An aspartate on a strand of the target, a minor capsid protein from the Bacillus cereus group, lies in the midst of a cluster of side chains from the starting minibinder. Every structure and binding effect described here is a model prediction, and experiments could tell a different story.

The target sequence is MQITVITQDTVINRIKEILIEGLLAGIEPAHLVETVQGAAESALGVAHATTIVRTEMSKMYNTGRLVRYTSPENKGFVVALQYDAIIDTRTTHICEHLDGRIIAIDRMDLIMEYSPPNHFQCRSVWLPVTKFETWEDDWSTSVEPQQGFANSTPDIEELRGLAGS

The starting binder is MKLTKEEFEEKAHKFLKKGRKIWKRLKKFLRKVKKDSPEYRKAVELHEKIQDLIQLAYDYPGTPYERYEKLQ

In silico complex, binder last:
Amino acid sequence: MQITVITQDTVINRIKEILIEGLLAGIEPAHLVETVQGAAESALGVAHATTIVRTEMSKMYNTGRLVRYTSPENKGFVVALQYDAIIDTRTTHICEHLDGRIIAIDRMDLIMEYSPPNHFQCRSVWLPVTKFETWEDDWSTSVEPQQGFANSTPDIEELRGLAGS
Amino acid sequence: MKLTKEEFEEKAHKFLKKGRKIWKRLKKFLRKVKKDSPEYRKAVELHEKIQDLIQLAYDYPGTPYERYEKLQ
Repeated sequence: MQITVITQDTVINRIKEILIEGLLAGIEPAHLVETVQGAAESALGVAHATTIVRTEMSKMYNTGRLVRYTSPENKGFVVALQYDAIIDTRTTHICEHLDGRIIAIDRMDLIMEYSPPNHFQCRSVWLPVTKFETWEDDWSTSVEPQQGFANSTPDIEELRGLAGS
Repeated sequence: MKLTKEEFEEKAHKFLKKGRKIWKRLKKFLRKVKKDSPEYRKAVELHEKIQDLIQLAYDYPGTPYERYEKLQ
């Protein structure tokens, strides 16, 4: 009975905190997954935990890469981002819509709004587009992220400041 | 012996271009294959590995050239 007092949101928030702190500390992503998966299974059961951990890992992976792509060291080298979805039976309309689209790196408000994940079990990532490539910005806002996902990516400038660089 | 920034970036670009070519061919293949087939599942695994390959140069601090320079 008292085990059920811990809400799903409380478990998800703890998962997010562990992942963010681990990324800032430089812990290997695979190790973070193992740690978080075990804790989540104890609280939520295997199937539910797997869904949440995969979604939160996708967010953290993409956050870490976004921090690097937009870093001062990459200025002028990474000039745009390409949304790349893994299309399978779990993929939803938003990721099919975004798949392959390119957004210029200076459109940070839209990048933050649409950063994957955009639905549960989303496996989409940003791919870097370099100054050596021919590209066009074809970003579209005609389909929105699923409720709860828009702007769910941690603020990358705050994370960069916390890392002390 | 030591590559200039321009020489290094040209070599890095050629590497990334090869990864992008493989990525593009896999994306085309994925559009033609039934999503519930064993062939599709194998291609999805390759797609994820190609994503990692393209992203690899940016998993560490600094640009690829800055990392190369530190190793010299």

That aspartate is the target's Asp84, met by the binder's Trp23, Lys27, His47 and Gln51. Beside it on the target lie Ile86 and Arg123, then a strand from Val125 to Thr130, with Tyr69 and Phe77 beyond. The binder covers this surface mainly with its first two helices. Each variant is made from the parent, the best design so far. Substituted residues are always the binder's, and the partners they touch are the target's.

The first variant carries Q51R, Y60M and E66Y. Gln51, on helix 2, hydrogen-bonds to Asp84 and rests on Ile86 and Val125; Tyr60, in a loop, grazes Arg68; Glu66, on helix 3, lies against Glu73. Grafting these onto the parent leaves its predicted grip about the same, so the parent stays. The binder shifts, Arg51 forms a salt bridge with Asp84 and Met60 makes a backbone hydrogen bond to Arg68. Lost packing on Leu127 and Glu73 may offset these gains.

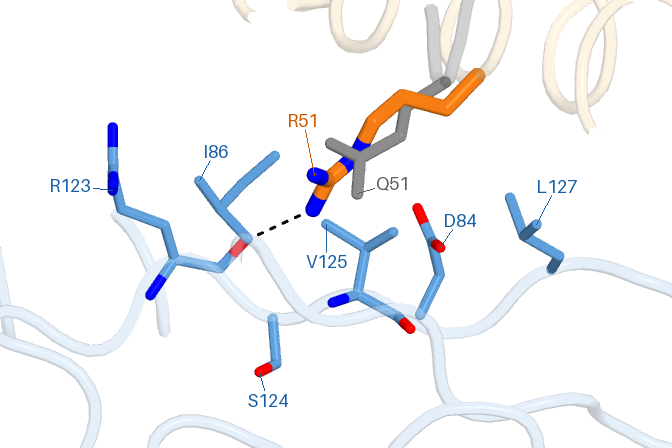
Q51R beside Asp84, Ile86, Arg123 and Val125, with the old side chain gray, the new one orange and the target's residues blue. Throughout, dashed lines are the polar contacts of just the one model drawn; the description keeps to bonds found in a majority of the models.

Next come H13F, R20N and I54L. On helix 1, His13 packs against Phe132, while Arg20 hydrogen-bonds to Gln82 and the Pro128 backbone, covers Leu127 and pairs with Glu133. Ile54, on helix 2, also touches Leu127. After these substitutions, computed affinity is essentially the same, and none is kept. Asn20 retains only a hydrogen bond to Glu133, and Leu54 stays on Leu127. Phe13 spreads across Thr130, Phe132 and Glu133, perhaps making up for the arginine.

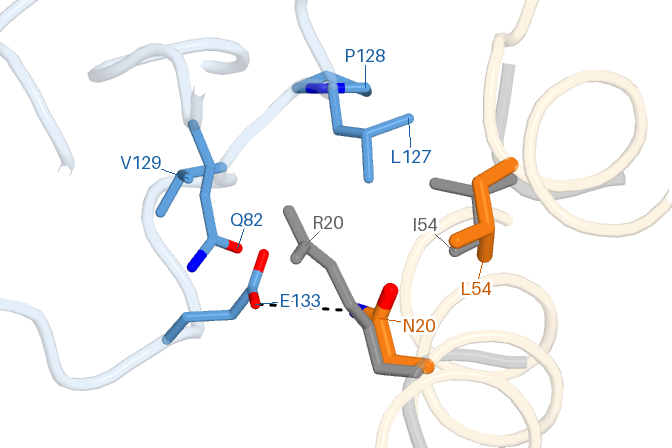
R20N and I54L near the target's Gln82, Leu127, Pro128 and Glu133.

E9D, H47N and E48M alter three polar contacts. Glu9, on helix 1, pairs with Lys131 and touches Phe132. On helix 2, His47 and Glu48 both lean on Ile86, the first hydrogen-bonding to Asp84 and the second pairing with Arg123. The outcome is a predicted loss of binding. The replacements keep the packing but drop all three polar links. The binder's Glu6 takes over Lys131, so the losses at Asp84 and Arg123 are the likelier cause.

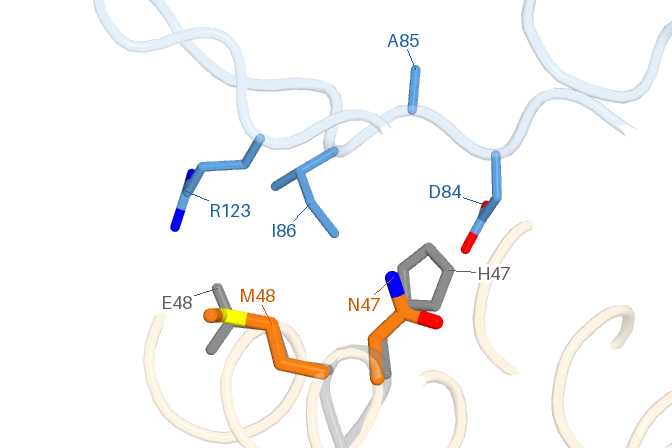
H47N and E48M with the target's Asp84, Ile86 and Arg123.

R20T, R31K and Y40F change Arg20 over Leu127, Arg31 of helix 1, which brushes Asp99, and Tyr40 of helix 2, which hydrogen-bonds to the Ile87 backbone. Introducing them loosens the modelled grip. Thr20 and Lys31 find no lasting partner, and Phe40 lacks the hydroxyl for that bond. The binder moves and His47 lets go of Asp84, suggesting that too many attachments have weakened at once.

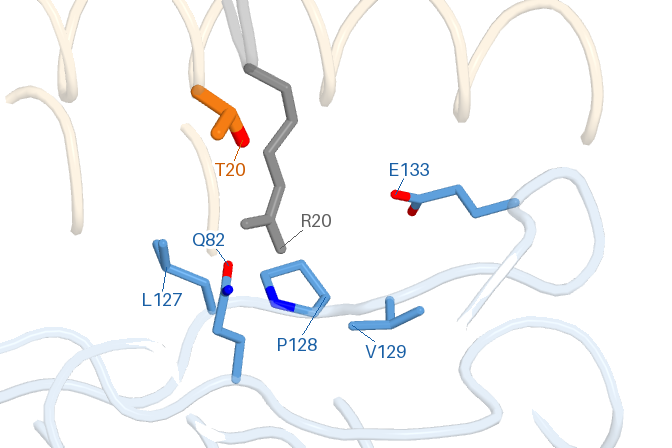
R20T facing the target's Gln82, Leu127, Pro128 and Glu133.

With R20L, D52G and I54L, the same arginine changes along with Ile54 on Leu127 and Asp52, a helix 2 residue with no regular partner. Afterwards, predicted affinity is lower. Leu54 keeps its contact, but Leu20 only skims Glu133. The arginine's interactions go unreplaced, and a flexible glycine may also weaken the helix.

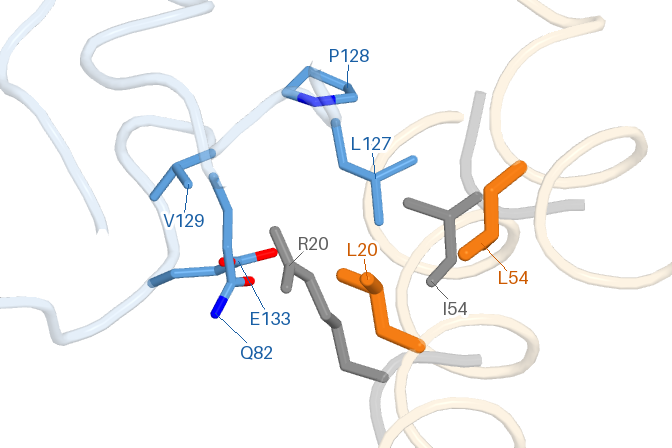
R20L and I54L around the target's Leu127, Pro128 and Glu133.

E9L, E48R and P61W replace the glutamates paired with Lys131 and Arg123, plus a loop proline just within reach of Arg68. The result is a loss of computed binding. Leu9 packs on Phe77 and Phe132 but gives up its salt bridge, and Trp61 engages nothing. Arg48 puts a positive charge next to Arg123, plausibly turning attraction into repulsion.

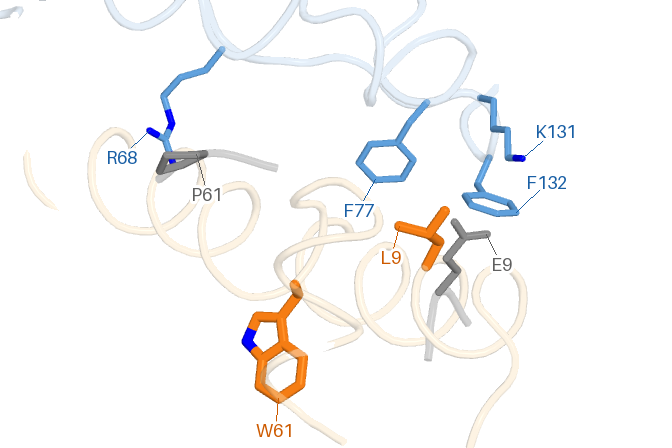
E9L and P61W with the target's Arg68, Phe77, Lys131 and Phe132.

V44A, E48W and I54L all fall on helix 2, where Val44 lightly touches Ile86, Ile87 and Arg123, Glu48 holds Ile86 and Arg123, and Ile54 meets Leu127. Grafting them onto the parent weakens its predicted hold. Leu54 still reaches Leu127, but neither Ala44 nor Trp48 stays in touch with the target. Bulk seems a poor replacement for the glutamate's charge.

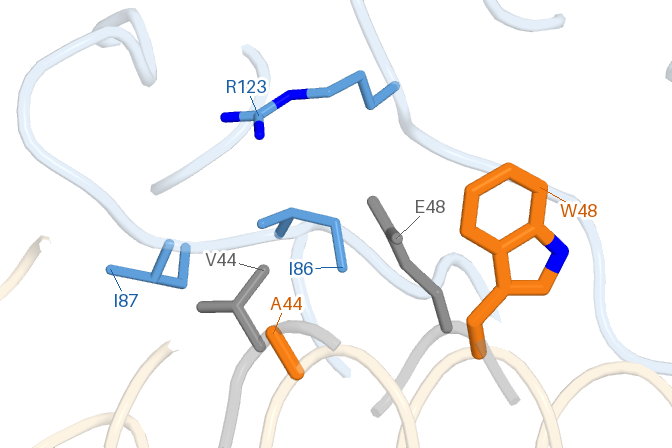
E48W and V44A opposite the target's Ile86, Ile87 and Arg123.

The next variant combines H13N, R20W and Y58A. His13 sits on Phe132, Arg20 spans Gln82 to Glu133, and Tyr58, on helix 2, packs among Tyr69, Phe77, Val78 and Pro128. After these changes, modelled affinity is higher, and this becomes the parent. Asn13 keeps Phe132, Trp20 lies across Gln82, Leu127 and Glu133, and Ala58 touches Pro128. The binder shifts, and its Asp59 gains a salt bridge to Arg68. Removing the tyrosine may let it settle differently while the broad indole covers the strand, though the three effects cannot be separated.

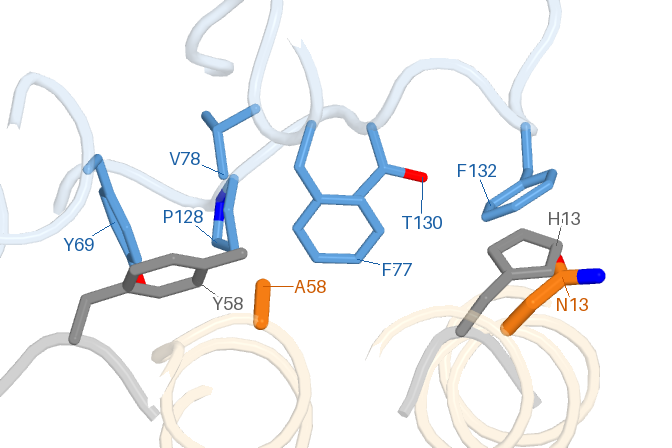
Y58A and H13N near the target's Tyr69, Phe77, Pro128 and Phe132, with the old binder superposed on the new pose.

I54M, E66H and R67I follow. Ile54 now rests on Pro128; on helix 3, Glu66 has no stable partner and Arg67 grazes Leu24. The outcome is a predicted gain in binding, and all three are carried forward. Met54 only brushes Leu127 and Pro128, and His66 and Ile67 stay clear, so their own contacts do not explain it. The benefit may be indirect, since the binder's Leu16 now packs on Phe77, Gln55 on Val125 and Ala58 on Tyr69.

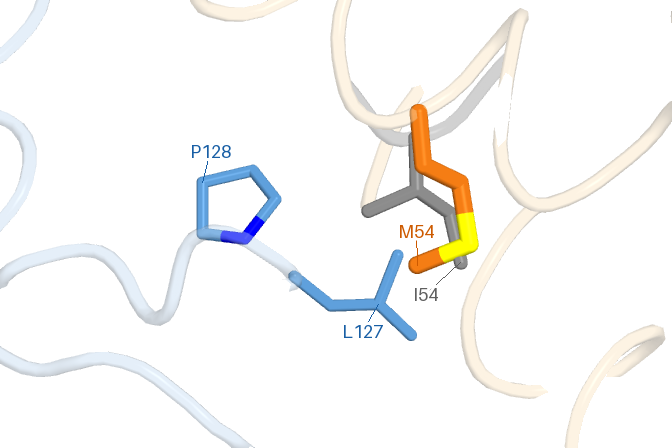
I54M beside the target's Leu127 and Pro128.

L16T, H47K and Q55I act on both long helices. Leu16, on helix 1, touches Phe77, and His47 bonds to Asp84. Gln55, on helix 2, packs on Arg65 and Val125 and hydrogen-bonds to Tyr69 and the Trp126 backbone. Putting them into the parent greatly loosens its predicted grip. No reliable pose emerges, so any explanation is tentative, but threonine offers less hydrophobic surface and isoleucine has no amide to offer Trp126.

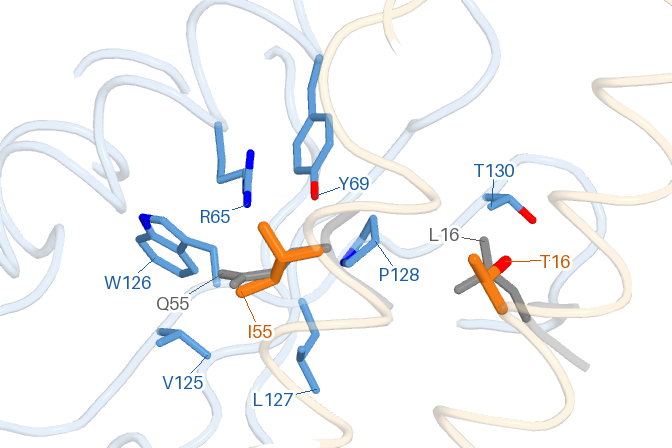
Q55I and L16T with the target's Arg65, Tyr69, Val125 and Trp126, the variant superposed on the parent's pose.

L16Q, E48D and A58L alter Leu16 on Phe77, Glu48 at Arg123, and Ala58, which nestles against Tyr69, Phe77 and Pro128 with a backbone hydrogen bond to Asn74. After this, computed affinity is far lower, and the binder cannot be placed with confidence. Glutamine may be too polar for Phe77, aspartate too short for Arg123, and leucine too large for the space left in the parent's pose.

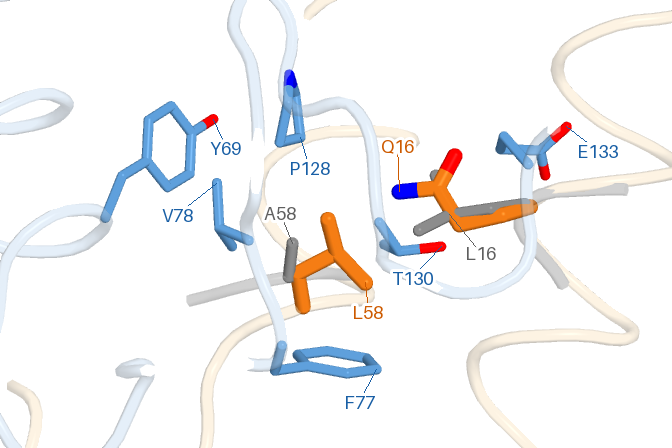
A58L and L16Q among the target's Tyr69, Phe77, Val78 and Pro128.

N13S, L16K and M54L replace the asparagine on Phe132, the leucine on Phe77 and the methionine skimming Leu127 and Pro128. The outcome is a large predicted loss of binding. Ser13 bonds to Thr130, Lys16 to Glu133 and the Pro128 backbone, and Leu54 packs on Leu127. But the binder shifts, its Lys5 leaving Asn74 and Lys75, and positions 12 and 16 leaving Phe77. The new polar bonds apparently cannot repay that loss.

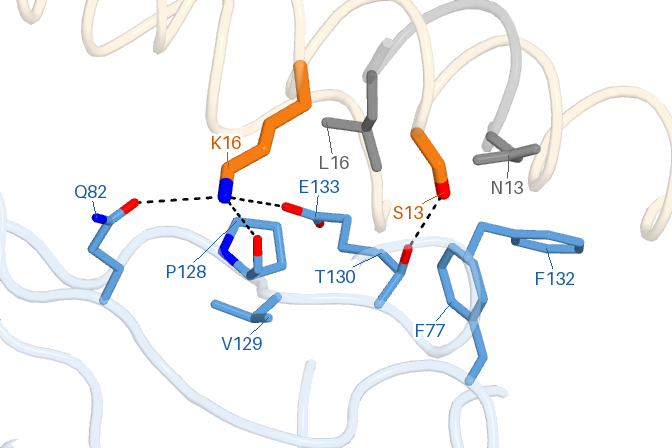
L16K and N13S near the target's Phe77, Pro128, Thr130 and Glu133.

In K17R, Y40D and V44E, the old residues are Lys17 of helix 1, bound to Glu133 and the Phe132 backbone, Tyr40, bound to the Ile87 backbone, and Val44, now packed on Ile86. Grafting the set sharply weakens the modelled grip and leaves the pose uncertain. Arginine preserves the charge, so suspicion falls more on the two acids, placed by a hydrophobic patch near the target's Asp84 and Asp88.

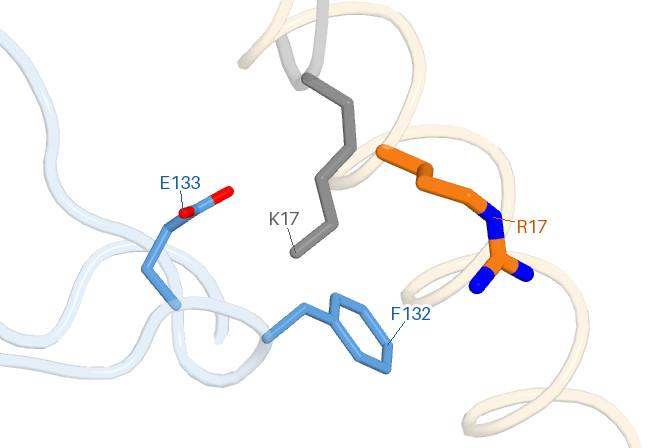
K17R by the target's Phe132 and Glu133, the variant superposed on the parent's pose.

K5S, F8Y and M54Q change Met54, at the edge of Leu127 and Pro128, and the start of helix 1. There Lys5 touches Asn74 and bonds to the backbones of Glu73 and Lys75, while Phe8 packs on Phe77. With these in place, predicted affinity is much lower. Gln54 reaches Leu127, but Ser5 and Tyr8 disengage. As the binder moves, its Leu16 loses Phe77 and its Lys17 loses Phe132 and the Glu133 salt bridge, suggesting that helix 1 depends on its first turns for alignment.

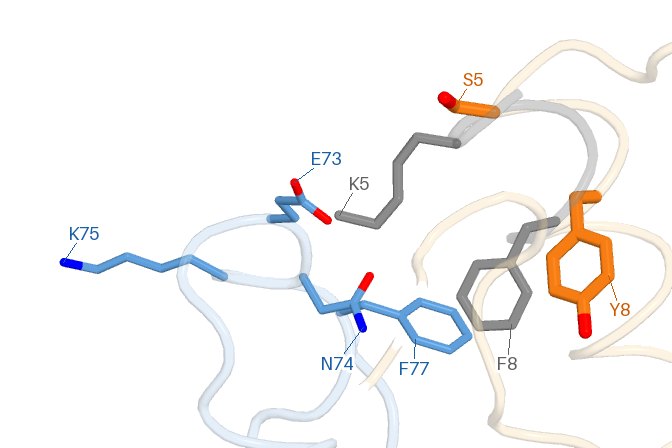
K5S and F8Y facing the target's Glu73, Asn74, Lys75 and Phe77.

H47R, E48I and L56D lie along helix 2, replacing the partners of Asp84 and Arg123 and a leucine resting on Arg65. The result is a severe loss of computed binding, with no trustworthy pose. Isoleucine cannot pair with Arg123, and arginine, despite a charge that suits Asp84, may not fit where histidine does.

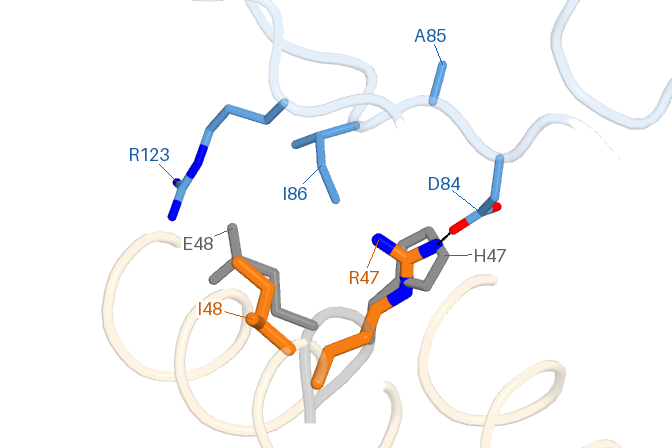
H47R and E48I with the target's Asp84, Ile86 and Arg123.

L56W, D59E and Y60L cover the end of helix 2 and the following loop. Leu56 touches Arg65, Asp59 pairs with Arg65 and Arg68, and Tyr60 lies on Glu73. Adding them to the parent loosens its predicted grip. Glu59 keeps both salt bridges and reaches Tyr69, but Trp56 and Leu60 lose contact, and the binder's Phe8 slips off Phe77. Lost packing looks a likelier cause than the longer acid.

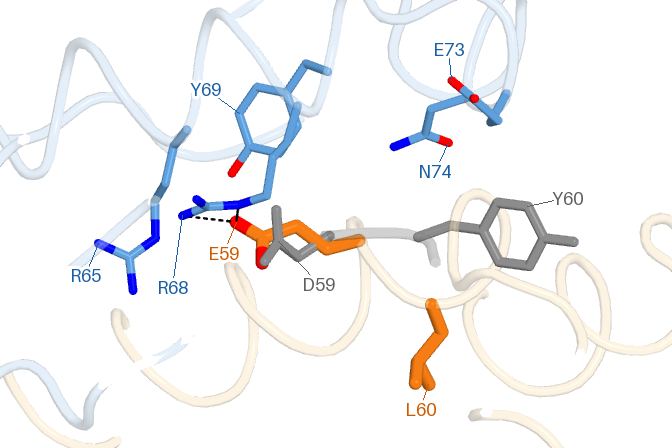
D59E and Y60L beside the target's Arg65, Arg68, Tyr69 and Glu73.

L16P, Y40R and E48G remove the leucine on Phe77, the tyrosine bonded to Ile87 and the glutamate paired with Arg123. After these substitutions, modelled affinity is far lower, and no dependable pose is found. Proline and glycine both tend to disrupt helices, so the fold may suffer along with the contacts.

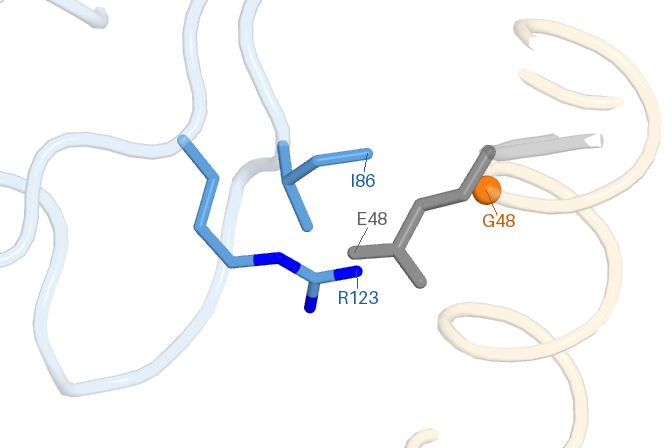
E48G opposite the target's Ile86 and Arg123.

The best design is therefore the one carrying H13N, R20W, Y58A, I54M, E66H and R67I. It is predicted to bind far better than the start, through a confidently modelled interface.

Its sequence is MKLTKEEFEEKANKFLKKGWKIWKRLKKFLRKVKKDSPEYRKAVELHEKIQDLMQLAADYPGTPYHIYEKLQ

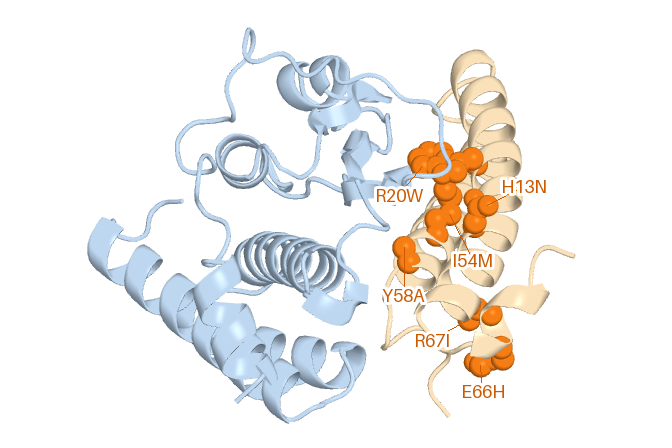
The whole final complex, with the target pale blue, the binder pale orange and the side chains that differ from the start shown as orange spheres.

Since substitutions always came in groups, the preferences at single positions remain inferences. The predictions favor a binder that surrounds the target's Phe77 with nonpolar side chains, namely Phe8, Ala12, Leu16 and a small Ala58, and lays Trp20 and Trp23 across Gln82 and Leu127. They favor keeping hydrogen-bond donors around Asp84, from the binder's Trp23, Lys27, His47 and Gln51, with Tyr40 and Gln55 reaching the target's backbone and Val44 against Ile86. Charges should be complementary, with Glu48 for Arg123, an acid at 59 for Arg65 and Arg68, and Lys17 for Glu133, while Lys5 holds the loop around Asn74.

They disfavor polar residues or proline at binder position 16, acids at 40 and 44, and shortening Lys5. Every variant that replaces His47 or Glu48 is also predicted to bind more weakly. A new salt bridge seems to be worth little here if it costs the packing around Phe77.